The binder covers a surface of a PadR family transcriptional regulator from unclassified Candidatus Micrarchaeota. Here the target's helices display leucine, isoleucine, methionine and tyrosine side chains, forming a largely hydrophobic patch bordered by lysines.

Target sequence: MKAQESKALRRLKESLTTGNLWLSILTLLKKRDCYAYEISPLIKKQFGFEMNLIMGYLVLYKMEADGLISSYHMERKKYYKIIPFGKKQLENGKKLLTSTAARFG

Starting design, a 92-residue minibinder: NKERRKKKIVKAIKKAIEKFKEKYEGLSDDEREAKAKEFVKKLEQKLLKVESEEEFIDAASELQKQFPGDEELADFFEEIVDAFFKAADEKD

Folding the sequences together gives this model.
Amino acid sequence: MKAQESKALRRLKESLTTGNLWLSILTLLKKRDCYAYEISPLIKKQFGFEMNLIMGYLVLYKMEADGLISSYHMERKKYYKIIPFGKKQLENGKKLLTSTAARFG
Amino acid sequence: NKERRKKKIVKAIKKAIEKFKEKYEGLSDDEREAKAKEFVKKLEQKLLKVESEEEFIDAASELQKQFPGDEELADFFEEIVDAFFKAADEKD
């Protein structure tokens, strides 16, 4: 039976999922390097939401430009790897979410 | 200069499309070759006319959805996205 949720809660869920894909992507890449196409099904399995593939490519491009990840080619695939600044930013993001939630009581 | 940036983006997308054409040129399966030609026509019609990042994402998403589960085309879309944003971010 599906629980009823408000529009406000749905918007928050979207902000924490599709609106901040970098959090989910870095969490996956912390476990192992991935090529972009496999990220979508991994996100669905671990986080329960669908990732638009083209938006995923955009986010990966921006994450690399921001210095959160690097890329390399292997076996005709472009793989992504989390790098130290990305690990630090993921931990900072998690702390921000935790402290913010605590402020709501 | 917006016109110069647009020309760089168009050139980058055309280069990616030509690379895709070369991959599928000369396939012995006439039906697959015809589908690849139709796909290239849609790419040129939709992606060379975009005026913004939002328009590009929308157009590319619409095209990609027509080929669900096709990993080779998905990889090609990754190359197109990279080409677009690399050209768009290039400084004058």

All structures and outcomes here are computed predictions, untested by experiment.

The binder meets the target with its third and fourth helices. Each mutant is made from and compared with the reference, meaning the best design so far, initially the starting design. Target residues are always identified as such, and all others belong to the binder.

Problem: What consequence does Glu71Asp, in helix 4, have for binding?

Solution: Predicted binding becomes much weaker. Glu71 rests against target Tyr37 and forms a salt bridge with target Lys77, whereas the mutant cannot be placed on the target reliably. Aspartate keeps the charge but is one methylene shorter, which suggests that reach matters here.

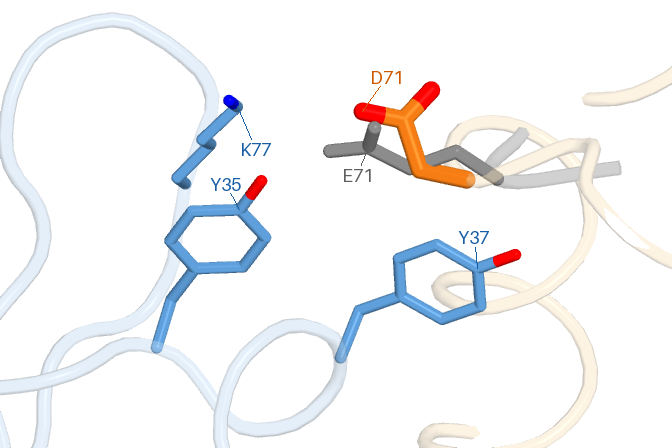
Glu71Asp, with the old side chain in gray, the new one in orange, and target Tyr35, Tyr37 and Lys77 in blue. The close-ups each come from a single predicted structure, whose polar contacts are dashed; some don't hold up in repeat predictions, and the text doesn't count them.

Problem: How does Ser61Gly, in helix 3, stack up against the reference?

Solution: It falls far behind in predicted binding. Ser61 hydrogen-bonds to target Asn52 and sits against target Ile54. Glycine only grazes both, and Ile57 also loses contact with target Ile54. The missing hydroxyl and glycine's poor helix propensity may both contribute.

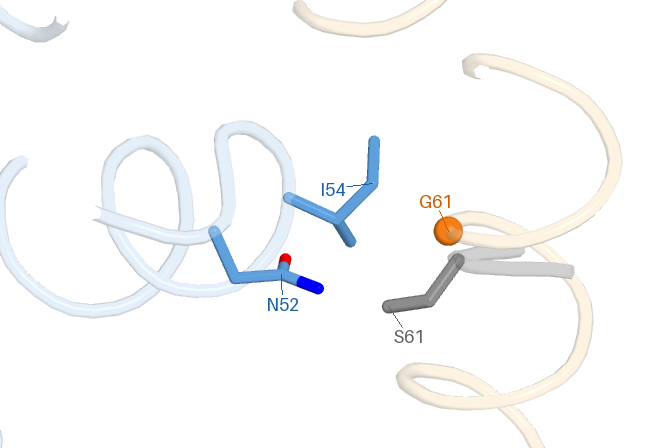
Ser61Gly beside target Asn52 and Ile54.

Problem: If Tyr24Ile were made in helix 1, would binding suffer?

Solution: No, it is predicted to hold about steady. Neither side chain makes lasting contact with the target, which probably explains the tolerance. The mutation is not carried forward.

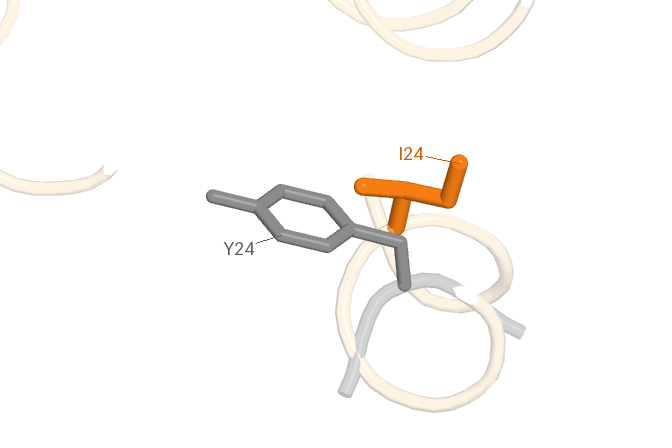
Tyr24Ile, with no target residue near enough to be drawn.

Problem: What do Leu48Gly in helix 2 and Ala74Gly in helix 4 together do to binding?

Solution: Modelled binding becomes weaker. Position 48 has no consistent target contact in either form. Gly74 keeps the backbone hydrogen bond to target Tyr57 but loses alanine's contact with target Tyr37. Meanwhile, Glu71 picks up target Tyr35 and Ser61 loses target Ile54. Removing the leucine could destabilize the binder's fold, but the two effects cannot be separated.

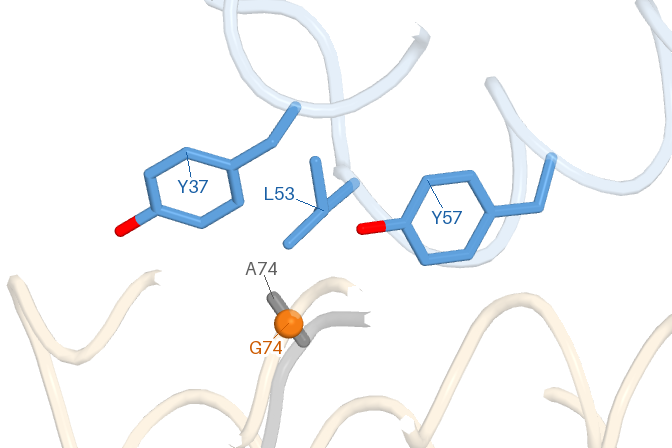
Ala74Gly among target Tyr37, Leu53 and Tyr57.

Problem: How does Phe85Met, in helix 4, compare with the reference?

Solution: It comes out ahead in predicted binding and becomes the reference. Methionine keeps the packing against target Leu58 and Tyr61 and adds target Lys62, though a backbone hydrogen bond to that tyrosine goes. Glu53 now meets target Leu58, while Ile57 and Ser61 come away from target Ile54. A flexible hydrophobic chain may fit this spot better than a rigid ring.

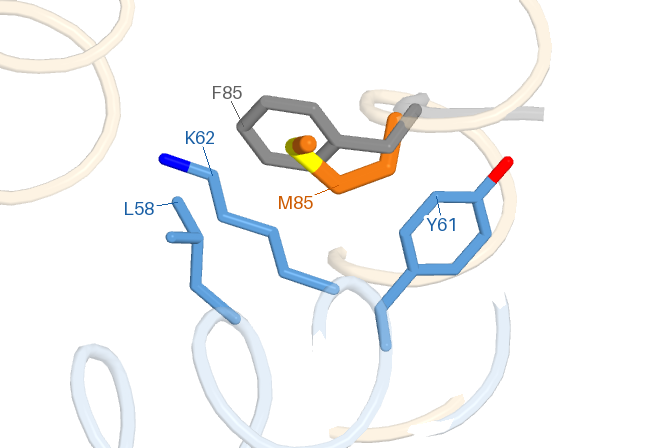
Phe85Met with target Leu58, Tyr61 and Lys62.

Problem: If Ser61Gly were made with Met85 in place, would binding suffer?

Solution: Yes, it is predicted to suffer. Serine's remaining contact, the hydrogen bond to target Asn52, disappears, and glycine merely brushes target Ile54. Losses in both backgrounds suggest that the hydroxyl, or a firmer helix, is useful here.

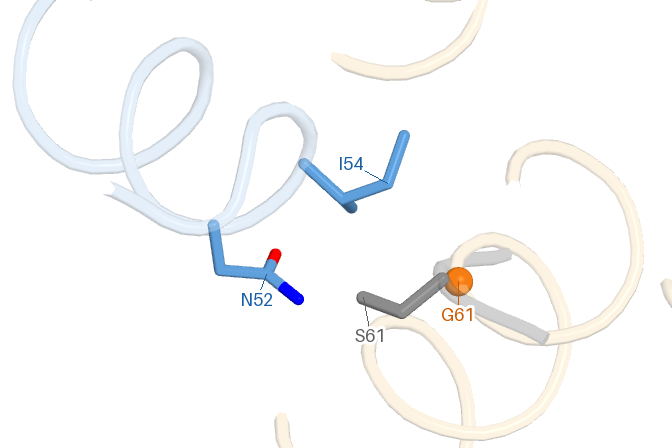
Ser61Gly near target Asn52 and Ile54.

Problem: What consequence do Glu53Ile, in helix 3, and Ala74Thr have for binding?

Solution: Computed binding becomes much weaker. Ile53 still lies against target Leu58 but cannot make glutamate's salt bridge to target Lys62. Thr74 still touches target Tyr37 but loses the backbone hydrogen bond to target Tyr57. Either loss could matter, as could putting beta-branched residues into helices.

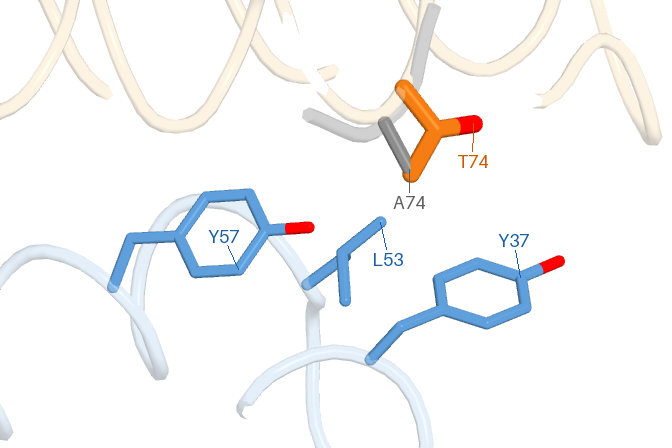
Ala74Thr with target Tyr37, Leu53 and Tyr57.

Problem: How does a mutant with Phe56Trp in helix 3 and Phe77Tyr in helix 4 measure up to the reference?

Solution: Its predicted binding is far behind. Phe56 only skims target Ile54, and tryptophan finds no stable contact. Phe77 spans target Ile54 and Tyr57, but tyrosine keeps only the latter, and Glu53 also leaves target Leu58. A hydroxyl may be unwelcome in this hydrophobic spot, although the bulky tryptophan could also be responsible.

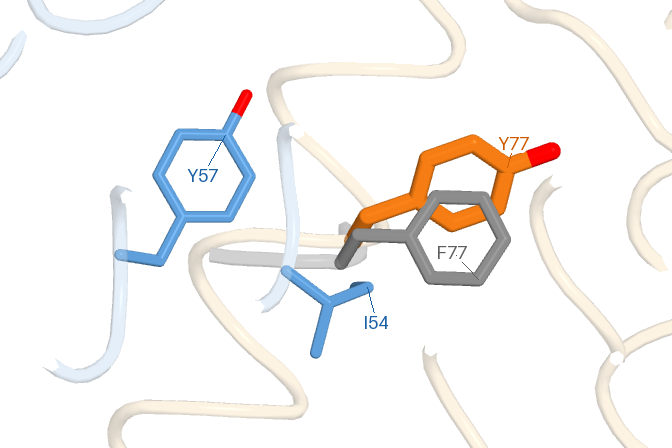
Phe77Tyr beside target Ile54 and Tyr57.

Problem: If Glu78Asp were made in helix 4, would binding suffer?

Solution: Yes, modelled binding suffers. Both acids lean on target Tyr57 and hydrogen-bond to target Tyr80, so the contacts do not explain the difference.

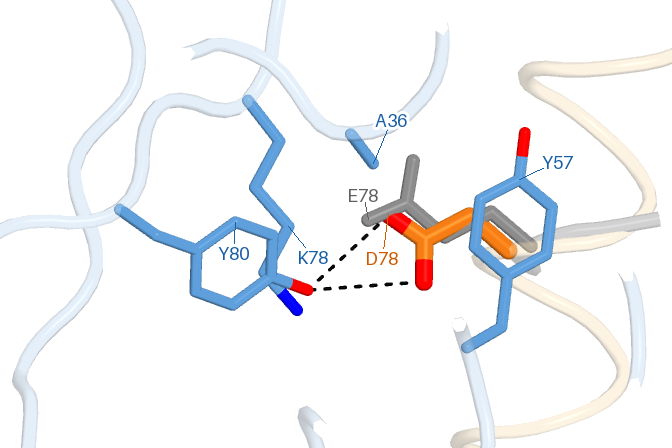
Glu78Asp with target Ala36, Tyr57, Lys78 and Tyr80.

Problem: What does Glu78Leu do to binding?

Solution: Predicted binding is essentially unchanged, and the reference keeps Glu78. Leucine stays against target Tyr57 and adds packing with target Lys78. The hydrogen bond to target Tyr80 goes, as does the one from the Ala74 backbone to target Tyr57. Extra nonpolar contact, which aspartate cannot offer, may offset these losses.

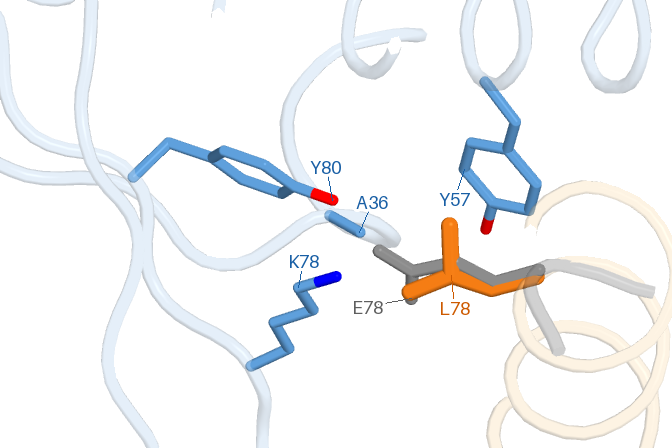
Glu78Leu with target Ala36, Tyr57, Lys78 and Tyr80.

Problem: How does Glu71Asp stack up now that the reference carries Met85?

Solution: It is behind in predicted binding. The salt bridge to target Lys77 is lost, and the packing against target Tyr37 dwindles to a light touch. Again, the shorter acid seems to lack the reach.

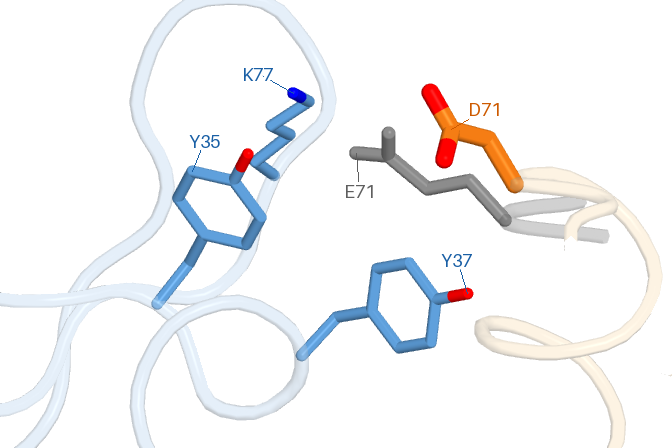
Glu71Asp near target Tyr35, Tyr37 and Lys77.

Problem: If Glu78Thr and Asp89Met were both made in helix 4, would binding suffer?

Solution: Yes, it is predicted to suffer badly. Thr78 retains contact with target Tyr57 but not the hydrogen bond to target Tyr80. Met89 gives up aspartate's hydrogen bond to target Tyr61 and finds no lasting partner. Since Leu78 manages without bonding to target Tyr80, the cause may be uncompensated packing at 78, the change at 89, or both.

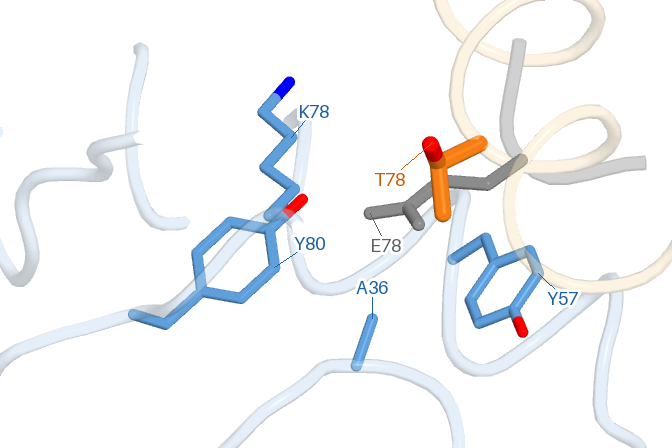
Glu78Thr with target Ala36, Tyr57, Lys78 and Tyr80.

Problem: What consequence do Phe84Tyr and Met85Arg, neighbors in helix 4, have for binding?

Solution: Binding is computed to become weaker. Neither ring at 84 engages the target consistently. Arg85 still lies against target Leu58 and Tyr61, but brings a positive charge near target Lys62, where methionine simply packs. Asp89 also loses its hydrogen bond to target Tyr61. Repulsion is a plausible cause, though the arginine is not tested alone.

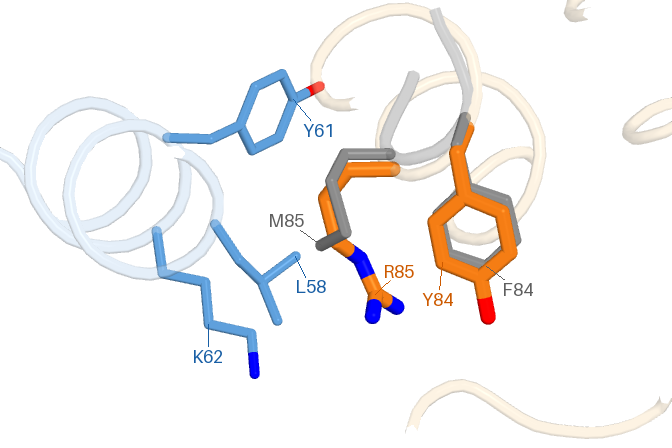
Met85Arg and Phe84Tyr with target Leu58, Tyr61 and Lys62.

Problem: How does a mutant with Ala60Ile in helix 3 and Asp82Glu in helix 4 compare with the reference?

Solution: It trails far behind in modelled binding. Position 60 still meets target Ile54, and Glu82 preserves the salt bridge to target Lys78 while adding contact with target Tyr61. These contacts leave the drop unexplained, though either larger side chain might crowd the interface.

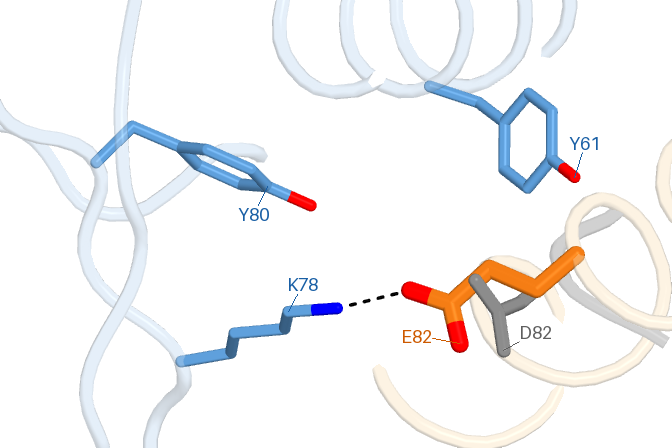
Asp82Glu near target Tyr61, Lys78 and Tyr80.

Problem: If Met85Gln were made, would binding suffer?

Solution: Yes, predicted binding suffers severely. Methionine nestles among target Leu58, Tyr61 and Lys62, but with glutamine no dependable bound arrangement emerges. The two are similar in length, so hydrophobic character is probably what this position needs.

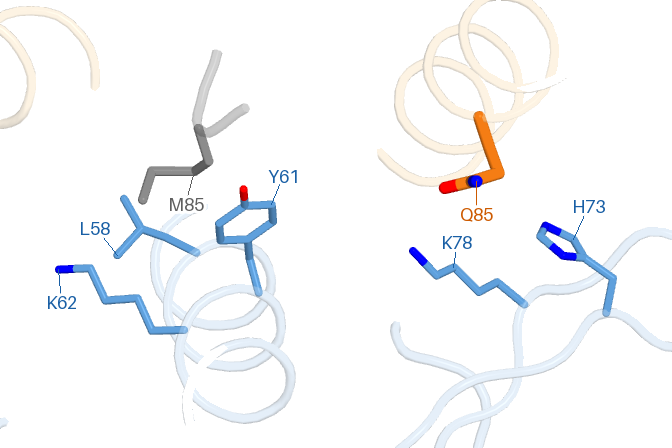
The Met85Gln mutant overlaid on the reference pose, with target Leu58, Tyr61, Lys62, His73 and Lys78.

Problem: What do Phe67Tyr, in a loop, and Ala74Gly together do to binding?

Solution: Predicted binding becomes stronger, and both mutations join Met85 in the new reference. Neither residue at 67 holds a contact with the target. Gly74 again loses target Tyr37 while keeping its backbone hydrogen bond to target Tyr57, and Asp75 gains a salt bridge to target Lys77. Removing the methyl may let the helix settle differently, or Tyr67 may act within the binder, so neither can take sole credit. The result hints that Leu48Gly is the liability in the earlier pairing.

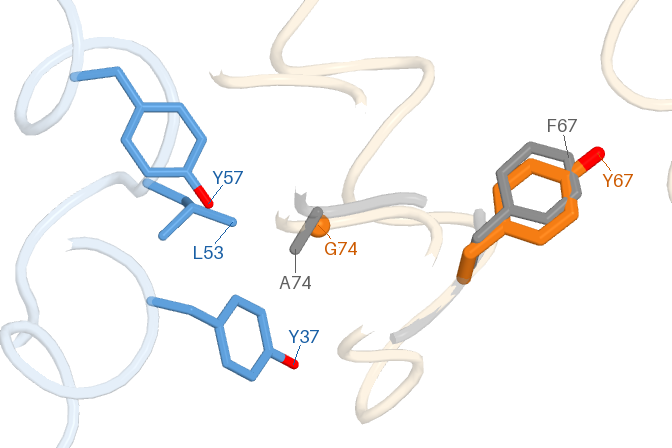
Ala74Gly and Phe67Tyr with target Tyr37, Leu53 and Tyr57.

Problem: How does Gln64Leu, in helix 3, stack up against the reference?

Solution: It is behind in computed binding. Glutamine lies across target Leu53 and Ile54, whereas leucine keeps only the former. Ile57 regains target Ile54, but Phe77 loses target Tyr57. Length and shape seem to count for more here than added hydrophobicity.

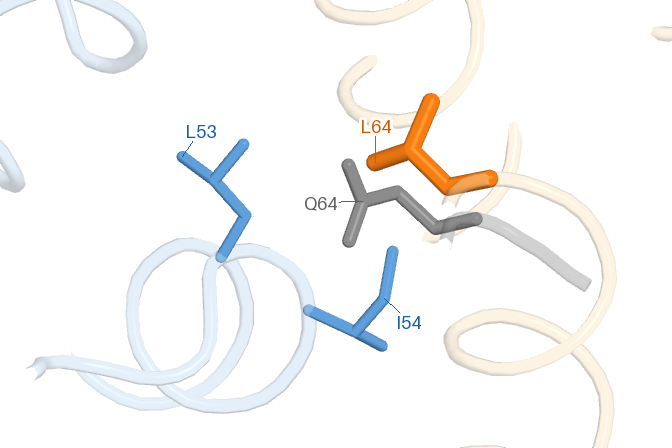
Gln64Leu beside target Leu53 and Ile54.

Problem: If Glu53Ala and Ala60Tyr were made, would binding suffer?

Solution: Yes, it is expected to suffer greatly. In the reference, Glu53 touches target Leu58 and pairs with target Lys62, while Ala60 sits against target Ile54. The mutant's placement is too uncertain to assign contacts. The lost charge, the bulk at 60, or both could be responsible.

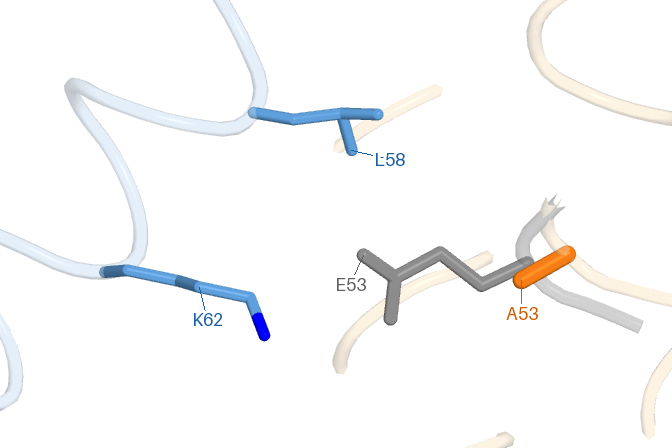
Glu53Ala near target Leu58 and Lys62.

Problem: What consequence does combining Ser61Gly and Glu71Asp have for binding?

Solution: Predicted binding becomes much weaker. Gly61 loses the hydrogen bond to target Asn52 and hardly reaches target Ile54. In this reference, Glu71 packs against and hydrogen-bonds to target Tyr35, besides engaging target Tyr37 and Lys77. Aspartate retains only target Tyr37, and Asp75 loses its bridge to target Lys77 too. The drop agrees with each mutation's effect alone.

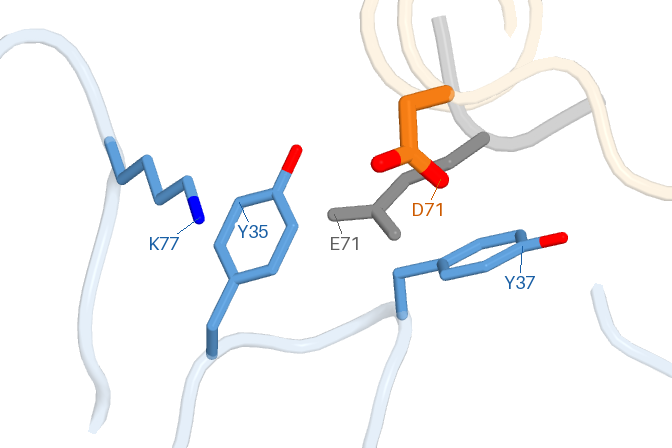
Glu71Asp with target Tyr35, Tyr37 and Lys77.

The best design overall carries Phe67Tyr, Ala74Gly and Phe85Met. Its predicted binding is far better than the starting design's, and its interface is modelled with confidence.

Final sequence: NKERRKKKIVKAIKKAIEKFKEKYEGLSDDEREAKAKEFVKKLEQKLLKVESEEEFIDAASELQKQYPGDEELGDFFEEIVDAFMKAADEKD

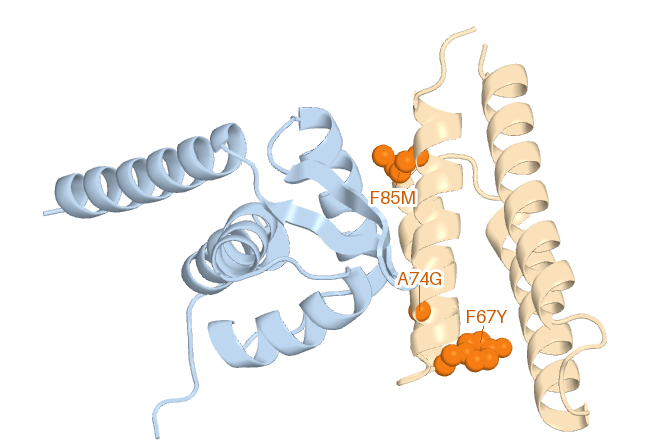
The final complex, with the target in pale blue, the binder in pale orange, and side chains that differ from the start as orange spheres.

The predictions favor a binder that covers the target's Ile54, Met55, Tyr57, Leu58 and Tyr61 with closely fitting nonpolar side chains, here Ile57, Ala60, Phe77, Val81 and Met85. Position 85 does best with flexible, hydrophobic methionine, yet position 64 prefers glutamine to leucine. Position 78 accepts glutamate or leucine. Small residues at 60 and 74 and phenylalanine at 77 appear suitable, though that evidence comes from paired mutations.

Around this patch, the predictions favor polar partners with enough reach, most clearly Glu71 for target Tyr35, Tyr37 and Lys77, and Ser61 for target Asn52. Glu53 and Asp75 also pair with target lysines, and Asp89 hydrogen-bonds to target Tyr61. The computed results argue against shortening the glutamates at 71 and 78, placing glycine at 61, or putting a polar residue at 85. More tentatively, they discourage bulk at 60, losing the acid at 53, and positive charge beside target Lys62.